# Fitting an antibody to a DNA starvation protection protein

The starting design is an antibody Fv that sits across a loop and nearby helices of its target, the DNA starvation/stationary phase protection protein from a Planctomycetota bacterium. All structures and binding changes here are computed, not observed.

Target: MRQQPLDQDLAALLADYQVLYMKLRGYHWTVTGPLFFGLHAKFEELYDEAAEKVDALAERLAARGARPPVTLREQLALARLKEDAGQPSANDMVRNVATDLETLNVSLRALEQAATRAGDAATQNLVQGYADGQEKTIWMLRAFLHG

Starting design: VH: EVQLQESGPSLVKPSQTLSLTCSVTGDSITRGAWSWIRKFPGNKLEYMGYIYRRGRTEYHPSLKSRISITRDTSKNQHYLQLSSVTTEDTATYYCANVYFSYWGEGTLVTVSA VL: DIVLTQSPATLSVTPGDSVSLSCRASQSVFSFFHWYQQKSHESPRLLIKYAKKLESGIPSRFSGSGSGTDFTLSINSVETEDFGMYFCQQFLLLPVTFGGGTKLEIK

Folding the sequences together gives this model.
Amino acid sequence: MRQQPLDQDLAALLADYQVLYMKLRGYHWTVTGPLFFGLHAKFEELYDEAAEKVDALAERLAARGARPPVTLREQLALARLKEDAGQPSANDMVRNVATDLETLNVSLRALEQAATRAGDAATQNLVQGYADGQEKTIWMLRAFLHG
Amino acid sequence: EVQLQESGPSLVKPSQTLSLTCSVTGDSITRGAWSWIRKFPGNKLEYMGYIYRRGRTEYHPSLKSRISITRDTSKNQHYLQLSSVTTEDTATYYCANVYFSYWGEGTLVTVSA
Amino acid sequence: DIVLTQSPATLSVTPGDSVSLSCRASQSVFSFFHWYQQKSHESPRLLIKYAKKLESGIPSRFSGSGSGTDFTLSINSVETEDFGMYFCQQFLLLPVTFGGGTKLEIK
Repeated sequence: MRQQPLDQDLAALLADYQVLYMKLRGYHWTVTGPLFFGLHAKFEELYDEAAEKVDALAERLAARGARPPVTLREQLALARLKEDAGQPSANDMVRNVATDLETLNVSLRALEQAATRAGDAATQNLVQGYADGQEKTIWMLRAFLHG
Repeated sequence: EVQLQESGPSLVKPSQTLSLTCSVTGDSITRGAWSWIRKFPGNKLEYMGYIYRRGRTEYHPSLKSRISITRDTSKNQHYLQLSSVTTEDTATYYCANVYFSYWGEGTLVTVSA
Repeated sequence: DIVLTQSPATLSVTPGDSVSLSCRASQSVFSFFHWYQQKSHESPRLLIKYAKKLESGIPSRFSGSGSGTDFTLSINSVETEDFGMYFCQQFLLLPVTFGGGTKLEIK
């Protein structure tokens, strides 16, 4: 059997990072209040990281012989994360991002296991790196909310 | 390359309004935030406030009653006004971008009679 | 306001020496912290962003370490162009605040 389920999971993950990317860009544009400079900068750092992950996942799909989703409509249809059309407070923005990263880490761990069973070391390595980095980011964002 | 340049009078009398211009090239002032910072004699730096997209401003609480930051997007300039100045307002005034990675050259403003 | 305390106030060294400059915050600023150099009659120049990241165009002899409340700027093998003032900055919480500076001067 070809790795079609793995390709579907990779495409959904790509789409999720695209939704997160736009959410973070929106938060970067709209954040106000006493934490402005820190969060404005942090949201940009995080959306730059999301954009790099979208690119890497698209290239991983292509390397597997699969077509990555290349339209916003396709990506929005595949994404499991939800857009944020509201105007959350700075603290709610941080909470929303931490929650989205937690949701993504569940998907990354599942995808790592699927890649291991399929013998796809390149995908395994890619998603392990994402999960490790995001655990650190989640911890910092949660600490930020309590501090 | 983003460049910022402050301009305005170098001497202002007490009780008057200090007015400075920051001219920006290489980026649009409609993007991000643009800050004013001053450096007092003795090397103390003080953040003064910023102007953000659509003209929204935030000011240092100690200056809030005397400060106004405005802009003219057609000239790609933003402006600092500080009213009721005293000799304590003598400083070198800088403008900077939101990341504090680009600063103007600074302009010394002396407040004296 | 978050107070940043820099030490020492003045550091006299010979070119070739390696030095460390300290900045302590009155409360945690995580890594929302920058280091600047300012030479006589010049504007501040960003050296280290986010406590540890070298700004583009800054020599690799500069490095930053620390997080939270205790931060260090290190210069490995000081060169003659490195003499001047060094400032730390926090931007976690408004108002943005700066340290009082460390003057690095030739012995």

Numbering runs sequentially along each chain. H: and L: mark the antibody's heavy and light chains, and unprefixed residues are the target's.

Both chains gather around Phe37. The heavy chain also reaches Trp29, Phe36, His40 and Glu44, while the light chain covers Pro34, Leu35 and Phe144. Each step is compared with the baseline, the best design so far.

## The Phe144 and Phe37 patches

Is L:F30M/L:L93F worth keeping?

Result: No, it seems to undermine binding severely. In the baseline, L:Phe30 in CDR-L1 rests on Ala143 and Phe144, and L:Leu93 in CDR-L3 on Pro34. The variant has no reliable pose, so its contacts cannot explain the loss.

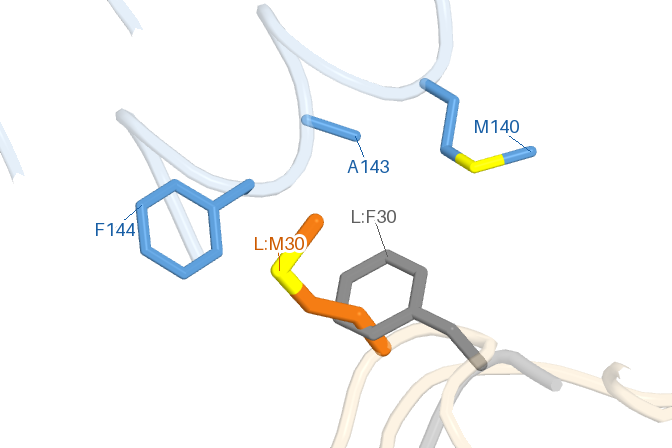
L:F30M beside Met140, Ala143 and Phe144, with the old side chain gray, the new one orange and target residues blue. Each close-up shows one of several predicted models, with close polar atoms joined by dashes; the text goes by what most predictions agree on, which may be fewer bonds.

Does H:V98L/H:F100L hurt binding?

Result: Yes, predicted binding falls sharply. Both CDR-H3 residues originally touch Phe37, and H:Val98 also meets Phe36 and His40. The leucines yield no dependable placement. Since they keep the hydrophobic character, shape may matter here.

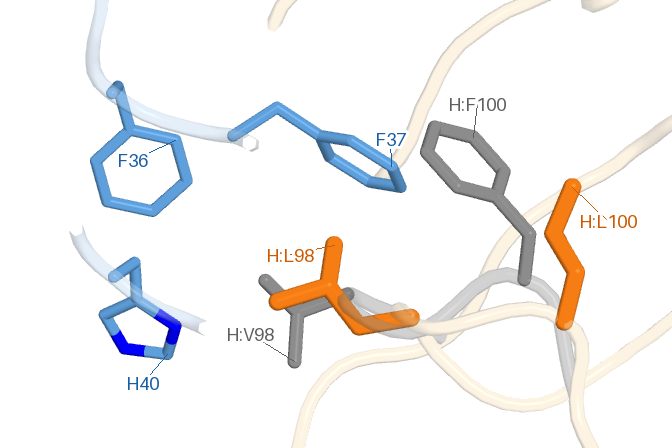
H:V98L/H:F100L near Phe36, Phe37 and His40.

## CDR-H2 and the Thr32 loop

How does H:R54G/H:R56Y affect the favorability of binding?

Result: It goes up in the prediction, and this pair enters the baseline. Position H:54 makes no lasting contact as arginine or glycine, while H:Tyr56 lies against Thr32 as the arginine did. Shedding positive charge or freeing the loop backbone might help, but the contacts don't say.

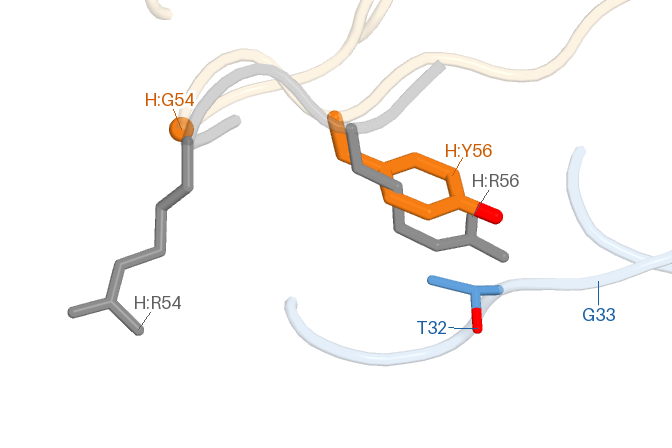
H:R54G/H:R56Y near Thr32 and Gly33.

Is H:R53L/H:Y56R a favorable change?

Result: It is predicted to be neutral, so the baseline stays. H:Leu53 settles against Trp29, which the arginine only grazed. The restored H:Arg56 keeps the Thr32 contact and hydrogen-bonds to the Val31 backbone. The two effects could be small or could cancel.

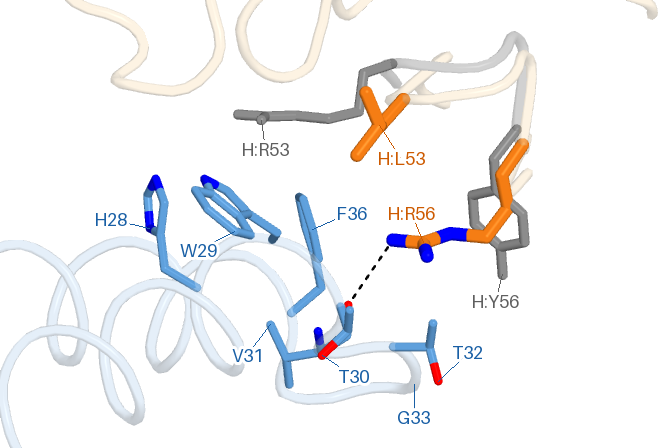
H:R53L/H:Y56R near Trp29, Val31 and Thr32.

Should H:Y56T/L:F30W go into the design?

Result: No, it seems to weaken binding. The shorter H:Thr56 loses Thr32. L:Trp30 retains Ala143 and Phe144 and extends to Trp139 and Met140, while H:Tyr99 picks up His40. Broader contact doesn't rescue the pair, perhaps because the Thr32 contact matters more or the tryptophan fits awkwardly.

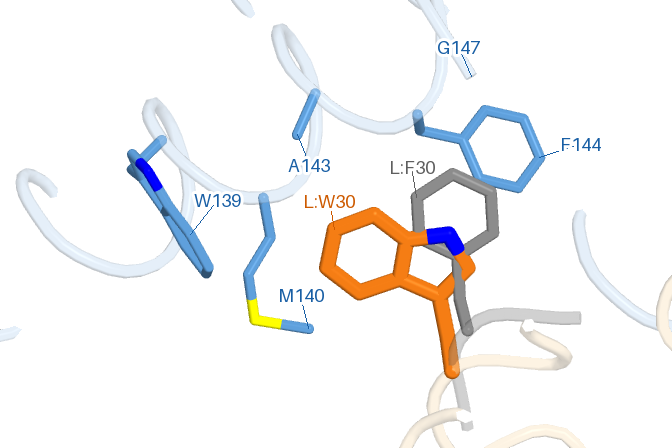
L:F30W beside Trp139, Met140, Ala143 and Phe144.

## The Trp29 and His40 face

Does H:R53L/H:V98T weaken binding?

Result: No, it is predicted to help, and both substitutions join the baseline. H:Leu53 again lies on Trp29, a plausible nonpolar match. H:Thr98 only brushes Phe37 and His40, where valine leaned on Phe36 and Phe37, and H:Tyr99 gains contact with His40. Neither substitution is tested alone, so the credit goes to the pair.

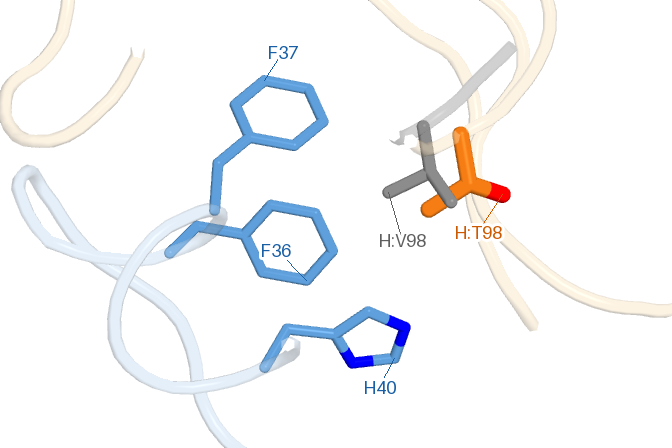
H:V98T near Phe36, Phe37 and His40.

What does H:Y52S/H:T98I do to binding?

Result: Predicted binding drops steeply. H:Tyr52 in CDR-H2 normally hydrogen-bonds to the His28 and Trp29 backbone and nestles among Trp29, Phe36 and His40. Serine is probably too short for that job, and isoleucine may crowd the spot H:Thr98 lightly occupies. With no trustworthy pose, both ideas remain conjecture.

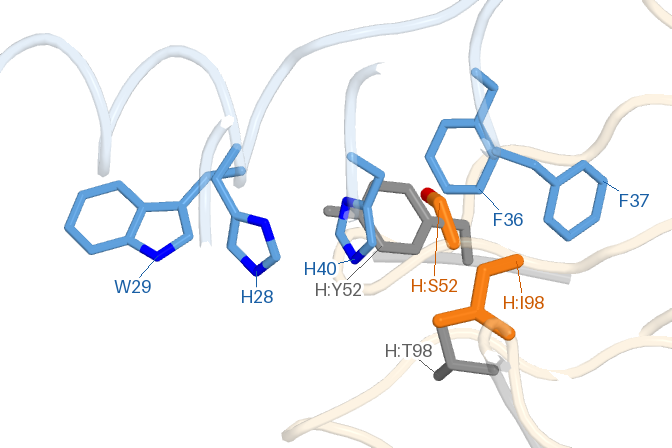
H:Y52S/H:T98I near His28, Trp29, Phe36, Phe37 and His40.

Would H:Y52W/H:Y99R be favorable?

Result: No, the prediction is unfavorable. H:Trp52 keeps the tyrosine's packing partners but loses its backbone hydrogen bonds. In CDR-H3, H:Tyr99 lay against His40 and Ala41, hydrogen-bonding to their backbone and to Glu44. H:Arg99 offers only a salt bridge to Glu44, apparently too little to cover the pair's losses.

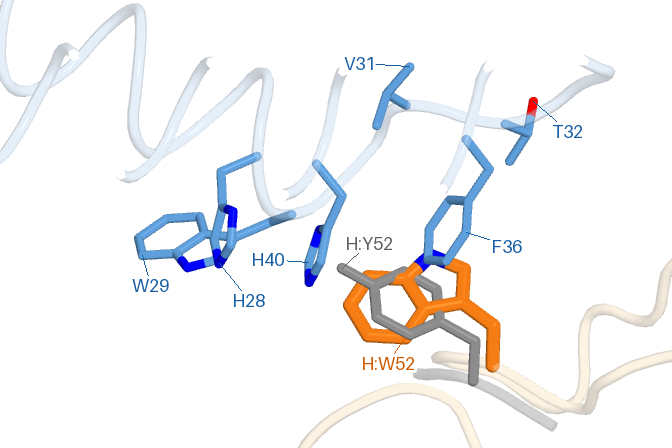
H:Y52W among His28, Trp29, Phe36 and His40.

## The loop and helix around Phe37

Does H:F100L/L:V29E belong in the design?

Result: No, it seems to damage binding badly. H:Leu100 loses the phenylalanine's contact with Phe37, although H:Thr98 now rests there. Position L:29 makes no stable target contact before or after. Lost aromatic packing is a plausible cause, but glutamate could also disturb CDR-L1.

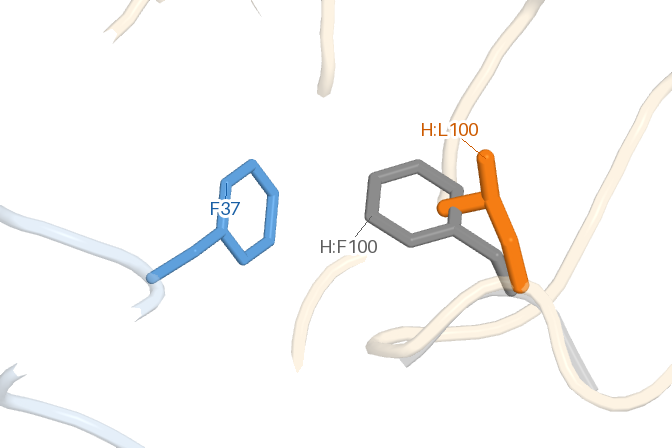
H:F100L beside Phe37.

Does H:Y52H/L:L93Q hurt binding?

Result: Yes, the predicted loss is large. H:His52 hydrogen-bonds to the Trp29 and Val31 backbone and touches Thr30, Thr32 and Phe36, giving up the His28 bond and the packing against Trp29 and His40. Polar L:Gln93 merely skims Pro34 and Leu35, which leucine covered. H:Glu58 gains Gly33, but H:Tyr99 loses packing on Ala41 and L:Leu92 on Leu35, suggesting a wider shift.

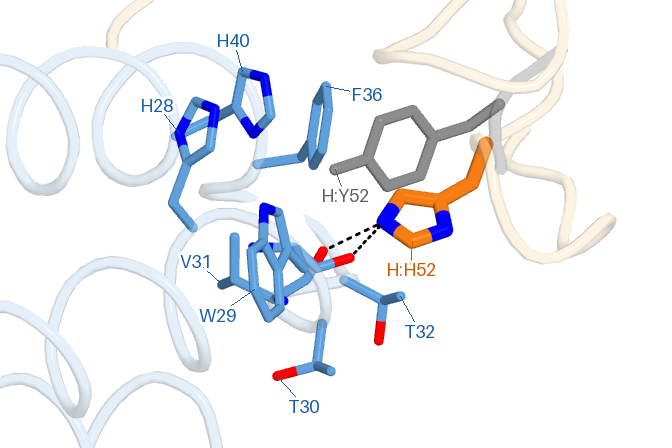
H:Y52H near His28, Trp29, Val31, Thr32, Phe36 and His40.

How does binding respond to L:L92V/L:L94W?

Result: It goes down in the prediction. In CDR-L3, the shorter L:Val92 keeps Phe144 but loses Leu35. L:Trp94 retains its packing and backbone hydrogen bond with Pro34 but loses Phe37. Each leucine touched two hydrophobic neighbors, which these replacements seem the wrong size to do.

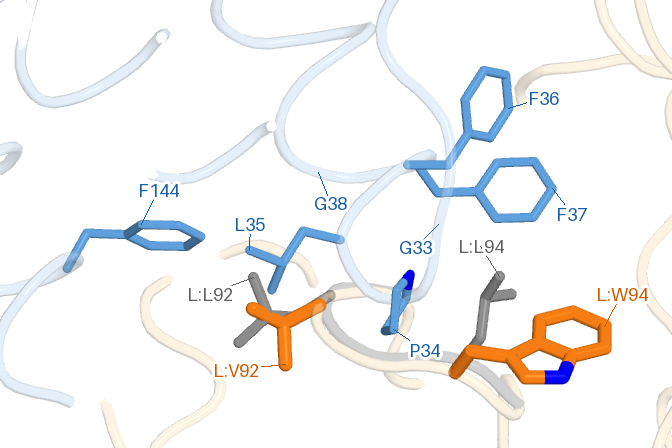
L:L92V/L:L94W near Pro34, Leu35, Phe37 and Phe144.

## The backbone at His28 and Trp29

Is H:Y52L/H:Y99K a change for the better?

Result: No, it is computed to be unfavorable. H:Leu52 touches Thr32 and Phe36 but has no hydroxyl for the backbone bonds. H:Lys99, like arginine, trades the tyrosine's network for a Glu44 salt bridge. H:Tyr50 gains a hydrogen bond to the Gly33 backbone, while H:Leu53 loses Trp29 and L:Leu92 loses Leu35.

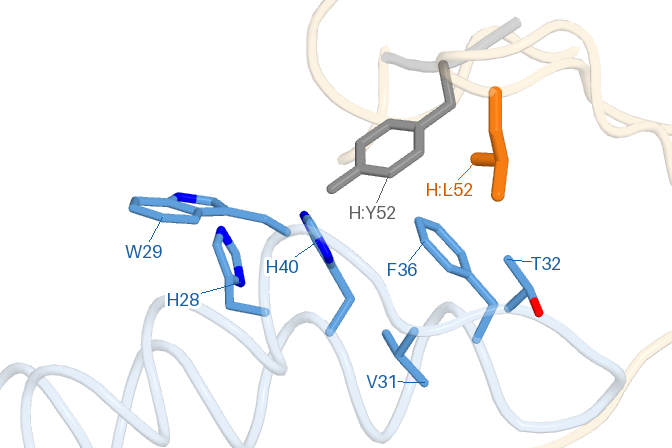
H:Y52L near Trp29, Thr32, Phe36 and His40.

Should H:Y52K/L:F91G be adopted?

Result: No, it seems to undermine binding heavily. Lysine replaces the hydrogen-bonding ring of H:Tyr52 with a flexible, charged chain, and glycine removes the CDR-L3 ring that lay on Phe37. Either could be costly, but no convincing pose emerges to distinguish them.

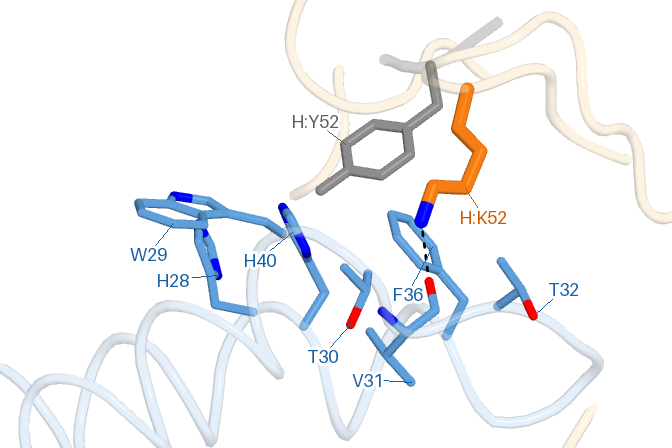
H:Y52K near His28, Trp29, Phe36 and His40.

## CDR-H1 and CDR-L1

Does H:I29V/L:F30M harm binding?

Result: No, it is predicted to help, and the pair becomes the baseline. Position H:29 makes no persistent target contact either way. L:Met30 keeps Ala143 and Phe144 but drops the phenylalanine's contact with Met140, so the contacts don't explain the gain. L:F30M also appeared in the first step, whose loss may therefore reflect L:L93F or the different background.

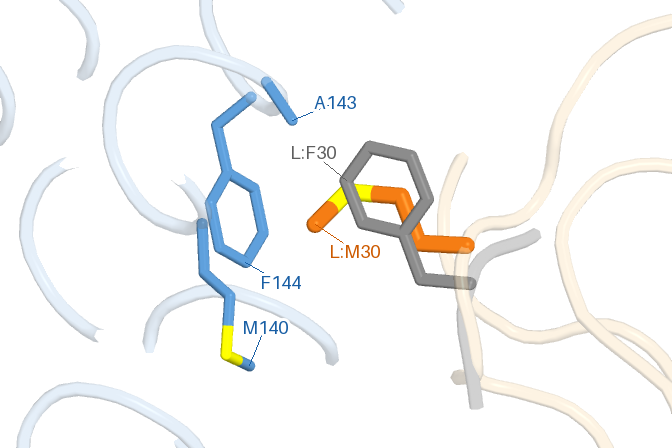
L:F30M beside Met140, Ala143 and Phe144.

## What this target wants

The best design carries H:I29V/H:R53L/H:R54G/H:R56Y/H:V98T/L:F30M. It has a confidently modelled interface and is predicted to bind far better than the start.

Final design: VH: EVQLQESGPSLVKPSQTLSLTCSVTGDSVTRGAWSWIRKFPGNKLEYMGYIYLGGYTEYHPSLKSRISITRDTSKNQHYLQLSSVTTEDTATYYCANTYFSYWGEGTLVTVSA VL: DIVLTQSPATLSVTPGDSVSLSCRASQSVMSFFHWYQQKSHESPRLLIKYAKKLESGIPSRFSGSGSGTDFTLSINSVETEDFGMYFCQQFLLLPVTFGGGTKLEIK

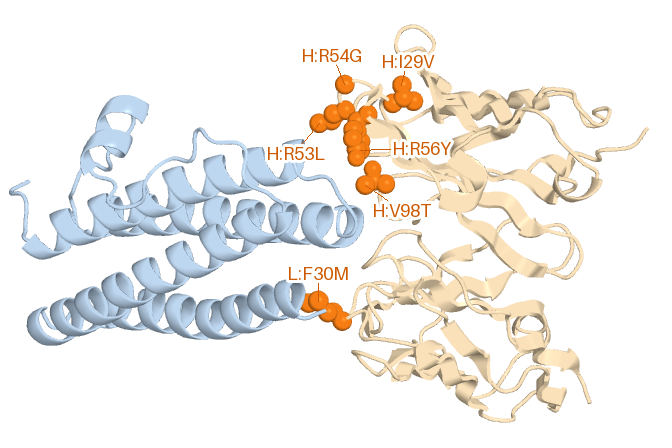
The whole final complex, with the target pale blue, the binder pale orange and side chains that differ from the start as orange spheres.

Because the substitutions come in pairs, preferences at single positions are inferences. The predictions favor a hydrophobic enclosure for Phe37, built from aromatic H:Tyr47, H:Tyr50, H:Phe100 and L:Phe91 with L:Leu94 and L:Val96. They also favor tyrosines at H:52 and H:99, which combine ring packing with hydrogen bonds to the target's backbone.

Leucines at L:92 to L:94 suit the Pro34 and Leu35 loop. Around the edges, the favored combination puts leucine at H:53 against Trp29, tyrosine at H:56 against Thr32 and methionine at L:30 against Phe144, with a small threonine at H:98.

The predictions argue against replacing H:Tyr52, trading H:Tyr99 for a positive charge, removing rings around Phe37, enlarging H:98 or resizing the CDR-L3 leucines. An added salt bridge or a wider footprint is not enough when established contacts are lost along the way.